Refining an antibody Fv against a phage head-tail connector protein

The target is a phage gp6-like head-tail connector protein from Stenotrophomonas: MAARADLNRLVLLKLGVVDANEAPEAEDYADVDLQVQAKLEELYGDGLIPFDLDADIPAKYMVAISFIVAVELIDDYAAHSRTETLMAGADRGKRALYRYAARPYSGAVVPSEYF

The starting binder is an antibody Fv: VH: EVTLKESGPALVKPTQTLTLTCTFSGFSLNSEYIAIGWIRQPPGKALEWLANIESNDGKFYNPSLKNRLTISKDTSKNQVVLTMTNMDPVDTATYYCARPGINGAKVWGQGTMVTVSS VL: DIQMTQSPSSLSASVGDRVTITCLASEDINKALAWYQQKPGKAPKLLIYAAKRRRSGVPSRFSGSGSGTDYTLTISSLQPEDFATYYCQQLRSNPLTFGGGTKVEIK

Structure prediction before any mutation:
């Protein structure tokens, strides 16, 4: 399990705003936290994540969600040089979320917790 | 704490090759999305970007100097090395290594003055 | 290459004045712009990144704005310690070019 703060930092790391030994600036952390919250609500509503949005995050979701959120923030942080890498990571992340949700054959039922 | 320190000769003769070493601590170039770069500043003049090297070994050079520059890293020694061939008096400058990123260079070395004269 | 035209090249102002420094990019840089402060004999210090985001420890009197090709650094109330040369740098594409600098002198 990982804290929300760890996810927010990982998003900033993917964007290149911070590096491995750097604490995020308070305003960057706050802006990312808003975007993470919005994306978690979207993914939960789509049935792609099962966990409580106010609780710690299962470790297997961290990388996938970090890439998915980072793509949304490319313009805000002028991270245009990372666009291809971030989009590829987000695509892999979305595929992983579908796999974790145990989605049936394509055209099949959305998981019941989605609704 | 992240630190960077430049080392190399203070004086170089025209046509010689300059070799500068940036020794860093407080981070590893094995981490994703980390880079080290070189910037120079002639006395009383503007800053000029020279080259960056990324942790994935991506290398980027100022096109006006590309044929003269080579950048490399030695992660086991926490060093980045810049080589600049065919030095000329106009290359006299303070040379900085820095930790660049999409948001600019957050950490700079103290700089090393390199004078090119006969 | 993206050229950065920085203006003015120098200025003199009194403590408390509002100071505005501009950088014009030769093409759209999508907010990929940093502002640096450099005092004599020292390495540059990053003040503003992504056009408007202030680094920790940078006083709130410093602000950045702009988009596209036009970018501005504003010092809302100039202080004696703000005597320095200021540089912009575009980070959109290589070469990562700097502006020519603006020397700010306090009267």
């Amino acid at each position: 399990m990982a804290a929300r703060a760890d996810l927010n930092r990982l998003v900033l790391l993917k964007l290149g705003v911070v590096d491995a030994n750097e604490a995020p600036e308070a305003e960057d952390y706050a802006d990312v936290d808003l975007q993470v919250q919005a994306k978690l609500e979207e993914l939960y509503g789509d049935g792609l994540i099962p966990f409580d949005l106010d609780a710690d995050i299962p470790a297997k979701y961290m990388v996938a969600i970090s890439f998915i959120v980072a793509v949304e923030l490319i313009d805000d942080y002028a991270a245009h040089s990372r666009t291809e890498t971030l989009m590829a990571g987000a695509d892999r992340g979305k595929r992983a979320l579908y796999r974790y949700a145990a989605r049936p054959y394509s055209g099949a039922v959305v998981p019941s917790e989605y609704f | 704490e992240v630190t960077l320190k430049e080392s190399g000769p203070a004086l170089v003769k025209p046509t010689q090759t300059l070799t500068l070493t940036c020794t860093f601590s407080g981070f590893s170039l094995n981490s994703e999305y980390i880079a080290i770069g070189w910037i120079r500043q002639p006395p009383g003049k503007a800053l000029e970007w020279l080259a960056n090297i990324e942790s994935n070994d991506g290398k980027f050079y100022n096109p006006s100097l590309k044929n003269r520059l080579t950048i490399s890293k030695d992660t086991s020694k926490n060093q980045v090395v810049l080589t600049m061939t065919n030095m000329d008096p106009v290359d006299t400058a303070t040379y900085y290594c820095a930790r660049p990123g999409i948001n600019g260079a957050k950490v700079w070395g103290q700089g090393t003055m390199v004078t090119v004269s006969s | 290459d993206i050229q950065m035209t920085q203006s003015p090249s120098s200025l003199s102002a009194s403590v408390g004045d509002r100071v505005t420094i501009t950088c014009l990019a030769s093409e759209d840089i999508n907010k990929a712009l940093a502002w640096y402060q450099q005092k004599p004999g020292k390495a540059p210090k990053l003040l503003i990144y992504a056009a408007k985001r202030r680094r920790s420890g940078v006083p709130s009197r410093f602000s950045g704005s702009g988009s596209g090709t036009d970018y501005t650094l504003t010092i809302s109330s100039l202080q004696p310690e703000d005597f320095a040369t200021y540089y912009c740098q575009q980070l959109r594409s290589n070469p990562l070019t700097f502006g020519g600098g603006t020397k700010v002198e306090i009267k």

Numbering is sequential along each chain, and binder residues always carry VH or VL. The site on the target includes a loop running from Gly16 through Asp19, Glu22 and Glu25, a helix bearing Asp28 and Asp31, and a mostly helical stretch from Asp75 to Arg82. VH meets much of the loop, while VL faces Glu25, Asp28, Asp31, Tyr77 and His80.

All structures and outcomes here are model predictions, and none comes from an experiment. Each design is made from, and compared with, the best one so far, called the reference.

Design 1. With VH K106L in CDR-H3, predicted binding is much weaker. VH Lys106 forms a salt bridge with target Glu22 and a hydrogen bond to the backbone of Val17. A leucine side chain can do neither, and the Fv can no longer be placed reliably on the target. The starting design remains the reference.

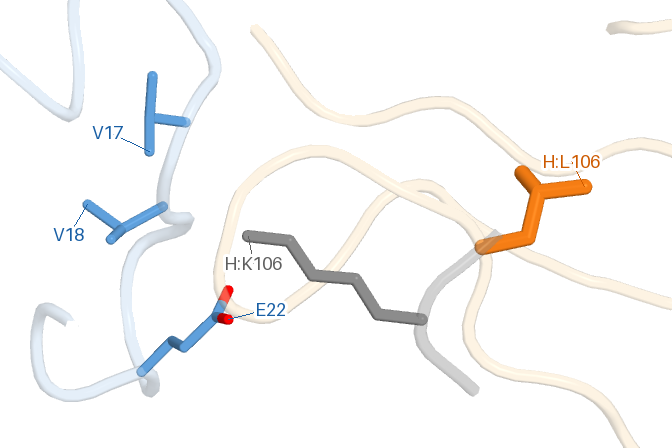
VH K106L laid onto the reference pose near target Val17, Val18 and Glu22, with the old side chain gray, the new one orange and target residues blue. Here and below, any dashes link polar atoms that lie close in one sampled model; the discussion ignores those that don't recur across predictions.

Design 2. The framework swap VL Y49P is computed to be highly unfavorable. VL Tyr49 hydrogen-bonds to target Asp28, and with proline no dependable complex emerges. Proline lacks the hydroxyl and may also distort the strand leading into CDR-L2.

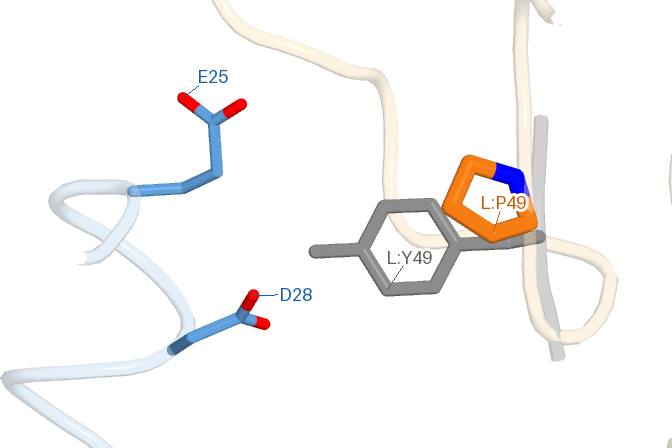
VL Y49P beside target Glu25 and Asp28.

Design 3. VH K106W comes out far behind in the prediction. Tryptophan can donate a hydrogen bond, but it has no charge to offer target Glu22, and the binding arrangement becomes uncertain. Together with design 1, this suggests that hydrophobic bulk cannot replace lysine's charged tip.

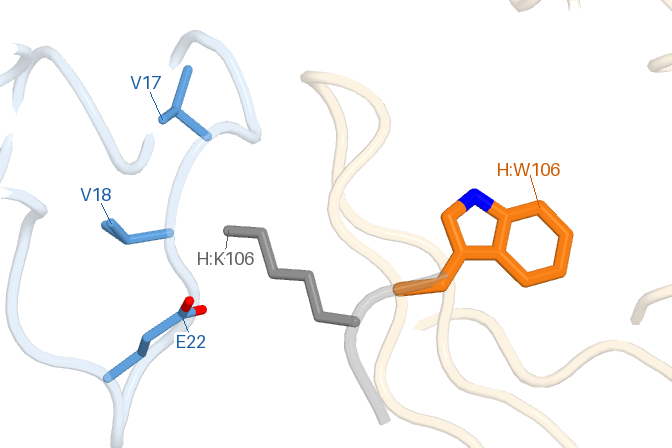
VH K106W laid onto the reference pose, with target Val17, Val18 and Glu22.

Design 4. The Fv carrying VH E32W in CDR-H1 is expected to be a weaker binder. VH Glu32 pairs with target Lys14, a salt bridge that tryptophan cannot form. The variant's placement is unclear, so lost charge and added bulk are both possible causes.

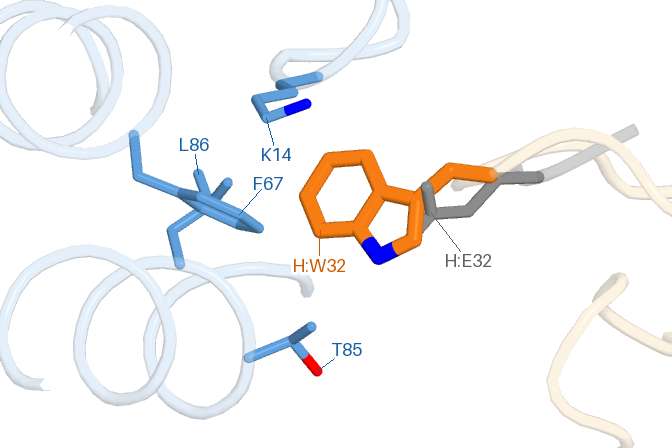
VH E32W with target Lys14, Phe67, Thr85 and Leu86.

Design 5. VH I34T in CDR-H1 is predicted to be advantageous. Both side chains only graze target Asp19, although a small polar residue plausibly suits that acidic neighbor better. Elsewhere, VH Tyr33 gains packing against target Leu13 and VL Arg53 gains a hydrogen bond to the Asp76 backbone, while VH Gly26 loses its bond to Asn21 and VH Arg99 its packing against Asp19. The benefit may therefore be indirect. This design becomes the reference.

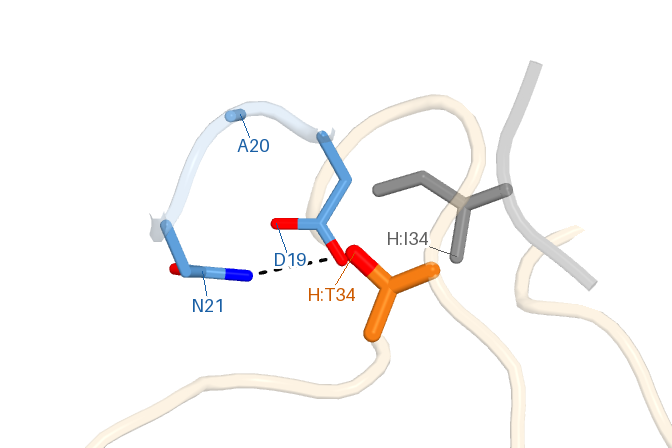
VH I34T near target Asp19, Ala20 and Asn21.

Design 6. Combining VH S31T with VL A32T gives weaker predicted binding. VH Ser31 brushes target Ala20 and Asn21, and its replacement brushes only Ala20. VL Ala32 lightly touches target Ala78, and threonine there also reaches His80. These faint contacts do not explain the loss, and neither swap can be blamed alone.

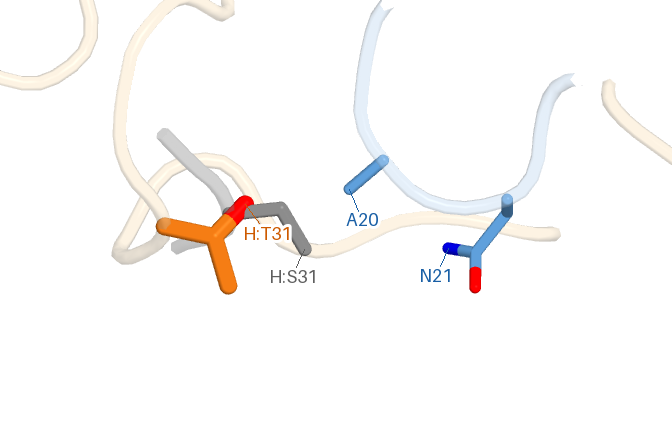
VH S31T beside target Ala20 and Asn21.

Design 7. VL K31W in CDR-L1 is predicted to be severely damaging. VL Lys31 makes only glancing contact with target Asp75 and Ala78, yet the variant has no well-defined bound position. The lysine's charge may matter near the aspartate, or the indole ring may not fit.

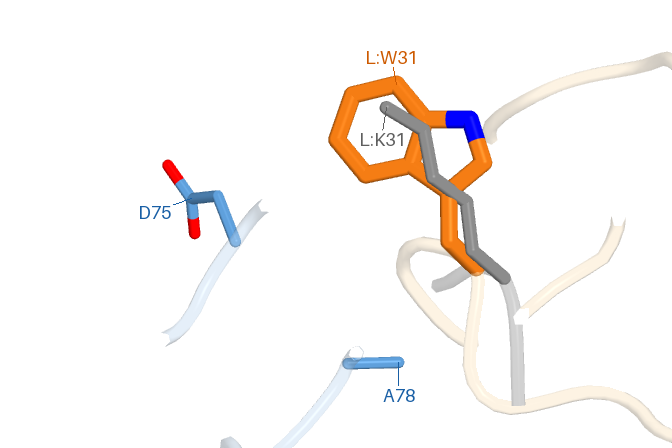
VL K31W with target Asp75 and Ala78.

Design 8. VL R92N in CDR-L3 is predicted to be tolerated, with essentially no change. In the current reference, VL Arg92 just skims target His80, and asparagine makes no lasting contact. The arginine seems to contribute little, but the swap brings no gain and is not kept.

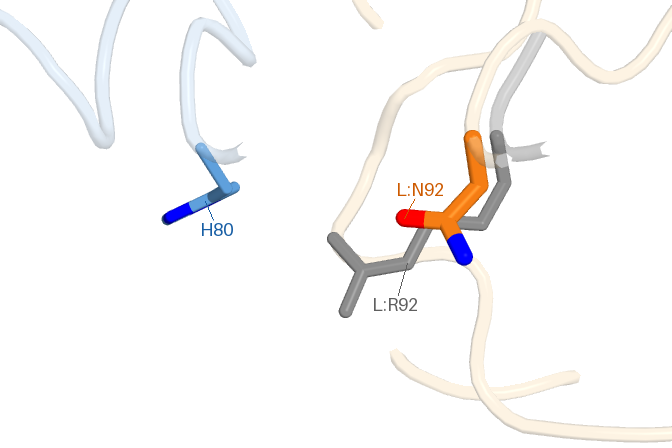
VL R92N near target His80.

Design 9. The pair VH K106M and VL R55Q is computed to be strongly unfavorable. It removes the charges that link VH Lys106 to target Glu22 and VL Arg55 to Glu25, along with the lysine's hydrogen bond to Val17. No trustworthy complex is predicted, and this design cannot apportion the loss between the swaps.

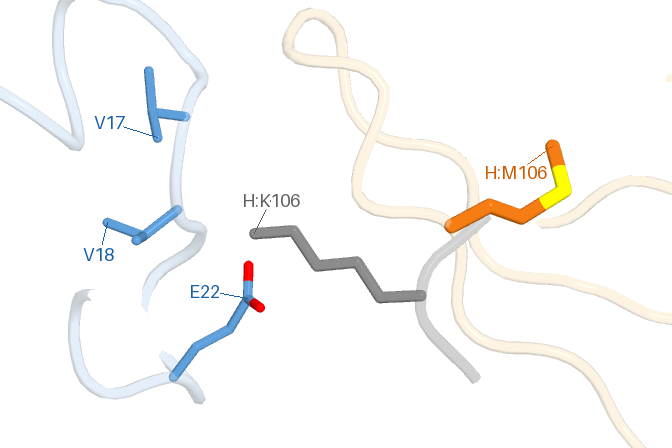
VH K106M laid onto the reference pose, beside target Val17, Val18 and Glu22.

Design 10. With VH I102F in CDR-H3, the Fv is expected to be a much weaker binder. VH Ile102 rests against target Gly16 and Ala79, where loop and helix meet. Such small residues allow a close approach, and a rigid ring may not fit the same space, though the variant's position is too uncertain to show this.

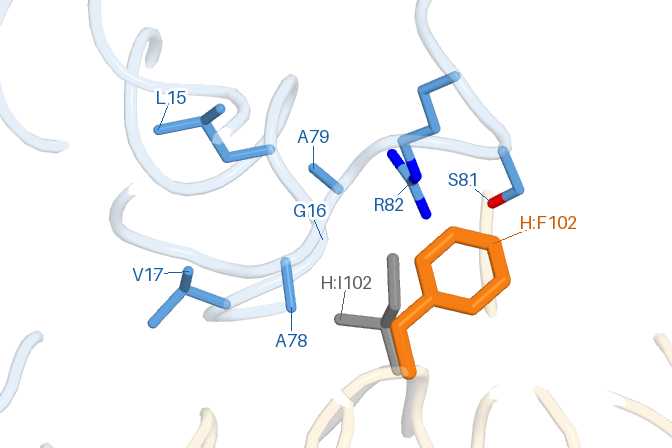
VH I102F among target residues including Gly16, Ala79 and Arg82.

Design 11. VL N30E in CDR-L1 comes out ahead in the prediction. Old and new residues both lie against target His80 and hydrogen-bond to it through their own backbone, so the contacts do not explain the gain. A favorable interaction between carboxylate and histidine is one possibility. The swap joins VH I34T in the reference.

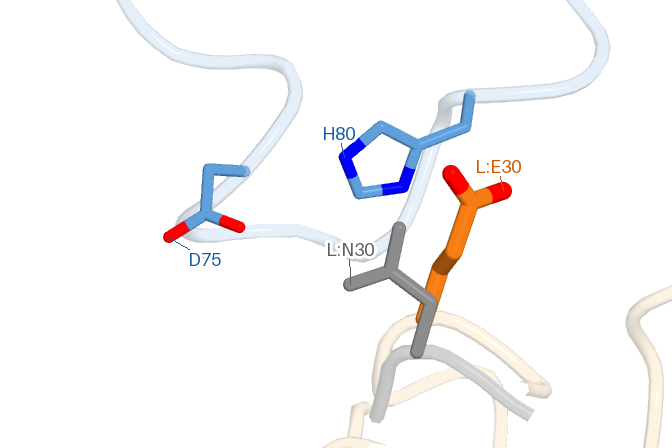
VL N30E with target Asp75 and His80.

Design 12. Predicted binding is far weaker after VL R53W in CDR-L2. VL Arg53 forms salt bridges with target Asp28 and Asp31, bonds to the Asp76 backbone and lies against Tyr77. Tryptophan keeps the backbone bond and packs against Glu27, Asp31 and Tyr77, but the salt bridges disappear. On this acidic patch, packing appears to be a poor substitute for charge.

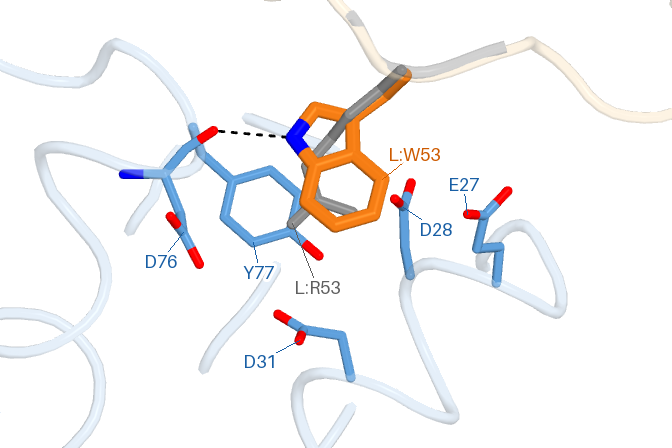
VL R53W with target Glu27, Asp28, Asp31, Asp76 and Tyr77.

Design 13. VL A32Y is computed to be very unfavorable. VL Ala32 sits just within reach of target Ala78, and with tyrosine the Fv finds no convincing placement. A light contact need not mean spare room, and the ring probably crowds the target helix. Design 6 is also consistent with a size limit here.

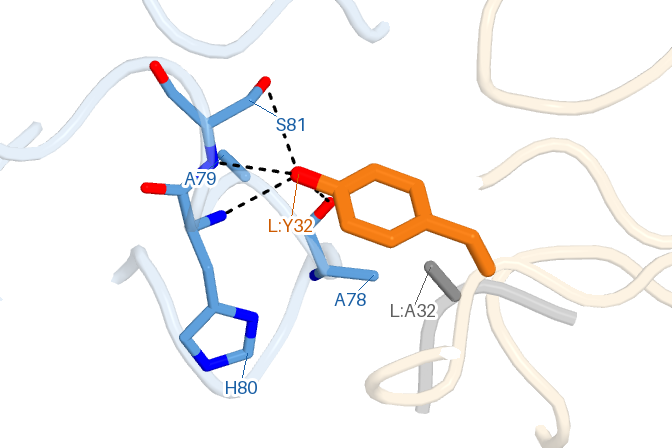
VL A32Y beside target Ala78, Ala79, His80 and Ser81.

Design 14. VL R55Q on its own falls far behind in the prediction. Glutamine is polar but neutral, so it cannot keep the salt bridge to target Glu25, and the complex becomes poorly defined. This swap could thus account for design 9, which leaves the separate effect of VH K106M unknown.

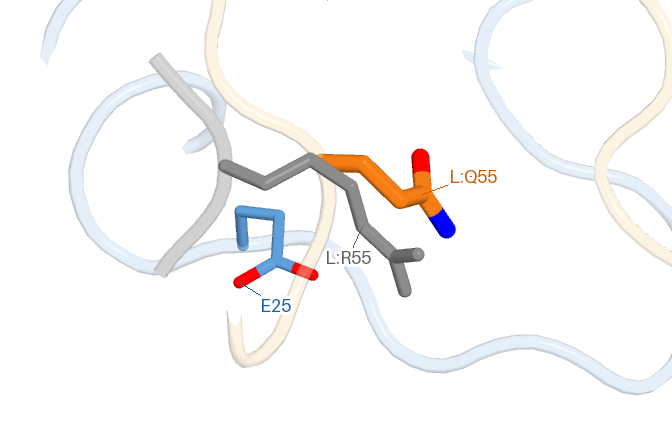
VL R55Q facing target Glu25.

Design 15. VH S31A leaves predicted binding about the same. In this reference, VH Ser31 hydrogen-bonds to target Asn21, whereas alanine only brushes Ala20 and Asn21. VH Arg99 gains a salt bridge to target Glu22, and VL Ser56 loses a hydrogen bond to Glu25. These changes may offset one another, and the serine stays.

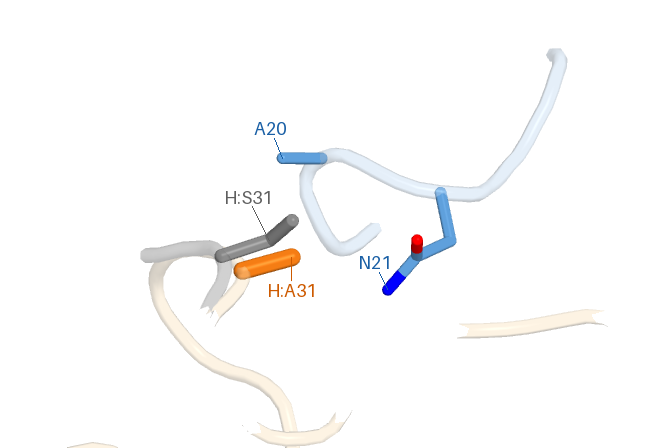
VH S31A near target Ala20 and Asn21.

Design 16. Together, VH G101N and VL S56G are computed to be favorable. VH Gly101 has no persistent target contact, while asparagine hydrogen-bonds to the Val17 backbone. VL Gly56 keeps the backbone bond to target Glu25 but gives up the one from serine's side chain. VH Thr34 also loses a bond to target Asn21, and VH Arg99 its packing against Glu22. The new bond is a plausible source of the gain, but neither swap is tested alone. Both enter the reference.

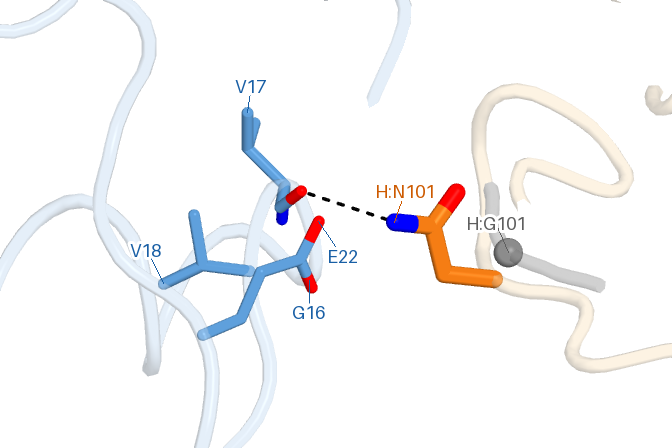
VH G101N with target Gly16, Val17, Val18 and Glu22.

Design 17. The Fv with VH Y33N in CDR-H1 is expected to be a stronger binder. VH Tyr33 simply leans on target Leu13. Asparagine hydrogen-bonds to the backbones of Leu13 and Val18, bonds to Arg82 and packs against Asp19, while VH Glu32 takes up packing against Leu13. A compact amide that both donates and accepts hydrogen bonds seems well matched to this exposed backbone. The swap is carried forward.

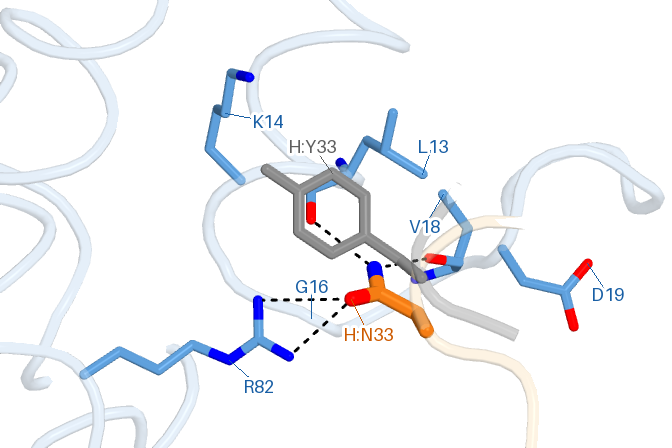
VH Y33N among target residues including Leu13, Val18, Asp19 and Arg82.

Design 18. VH I102Y is predicted to be damaging. VH Ile102 now nestles against target Gly16, Ala79 and Arg82, whereas tyrosine retains only Gly16. VL Arg53 also loses its bond to the target Asp76 backbone. As in design 10, a ring appears to fit less well than a branched aliphatic chain, so the reference stands.

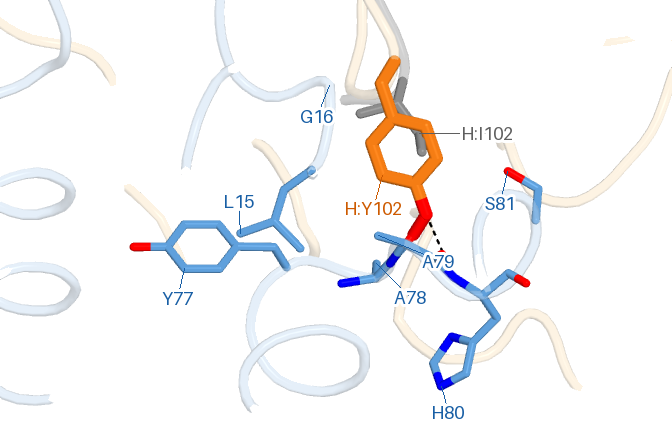
VH I102Y among target residues including Gly16, Tyr77 and Ala79.

The best overall is design 17, which carries VH Y33N, I34T and G101N with VL N30E and S56G. Its predicted binding is much stronger than that of the starting Fv, and its interface is modelled with confidence.

Its sequence is: VH: EVTLKESGPALVKPTQTLTLTCTFSGFSLNSENTAIGWIRQPPGKALEWLANIESNDGKFYNPSLKNRLTISKDTSKNQVVLTMTNMDPVDTATYYCARPNINGAKVWGQGTMVTVSS VL: DIQMTQSPSSLSASVGDRVTITCLASEDIEKALAWYQQKPGKAPKLLIYAAKRRRGGVPSRFSGSGSGTDYTLTISSLQPEDFATYYCQQLRSNPLTFGGGTKVEIK

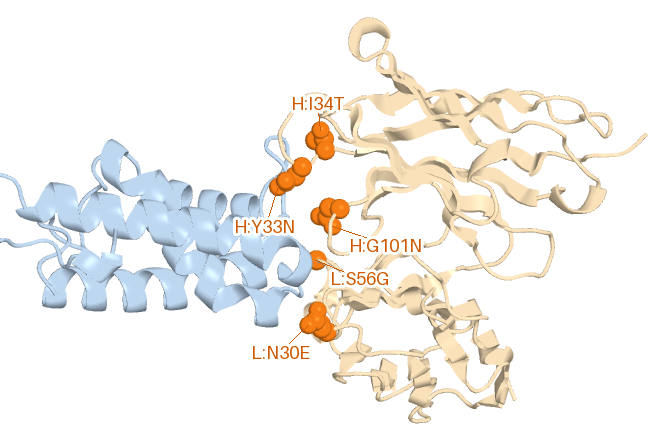
The whole final complex, with the target pale blue, the binder pale orange and side chains that differ from the start as orange spheres.

Against this target, the predictions favor positive charges placed opposite the acidic residues: VH Lys106 at target Glu22, VL Arg53 at Asp28 and Asp31, VL Arg55 at Glu25, and VL Lys31, which pairs with Asp75 in the final model. VL Tyr49 adds a hydrogen bond to target Asp28. VH Arg99 pairs with target Asp19, although no swap tests it.

Along the target loop, the predictions favor small polar side chains: VH Asn33 to bond with the backbone, VH Thr34 beside Asp19, and VH Asn101, whose benefit is seen only together with VL Gly56. Near the target helix, they favor aliphatic packing from VH Ile102, a small residue such as VL Ala32, and VL Glu30 beside His80. VH Ser31 can give way to alanine, and VL Arg92 to asparagine, with little predicted effect.

The changes to avoid are those that neutralize the salt-bridging residues, put proline at VL position 49, or add aromatic bulk at the positions tried, where every new aromatic side chain weakens predicted binding.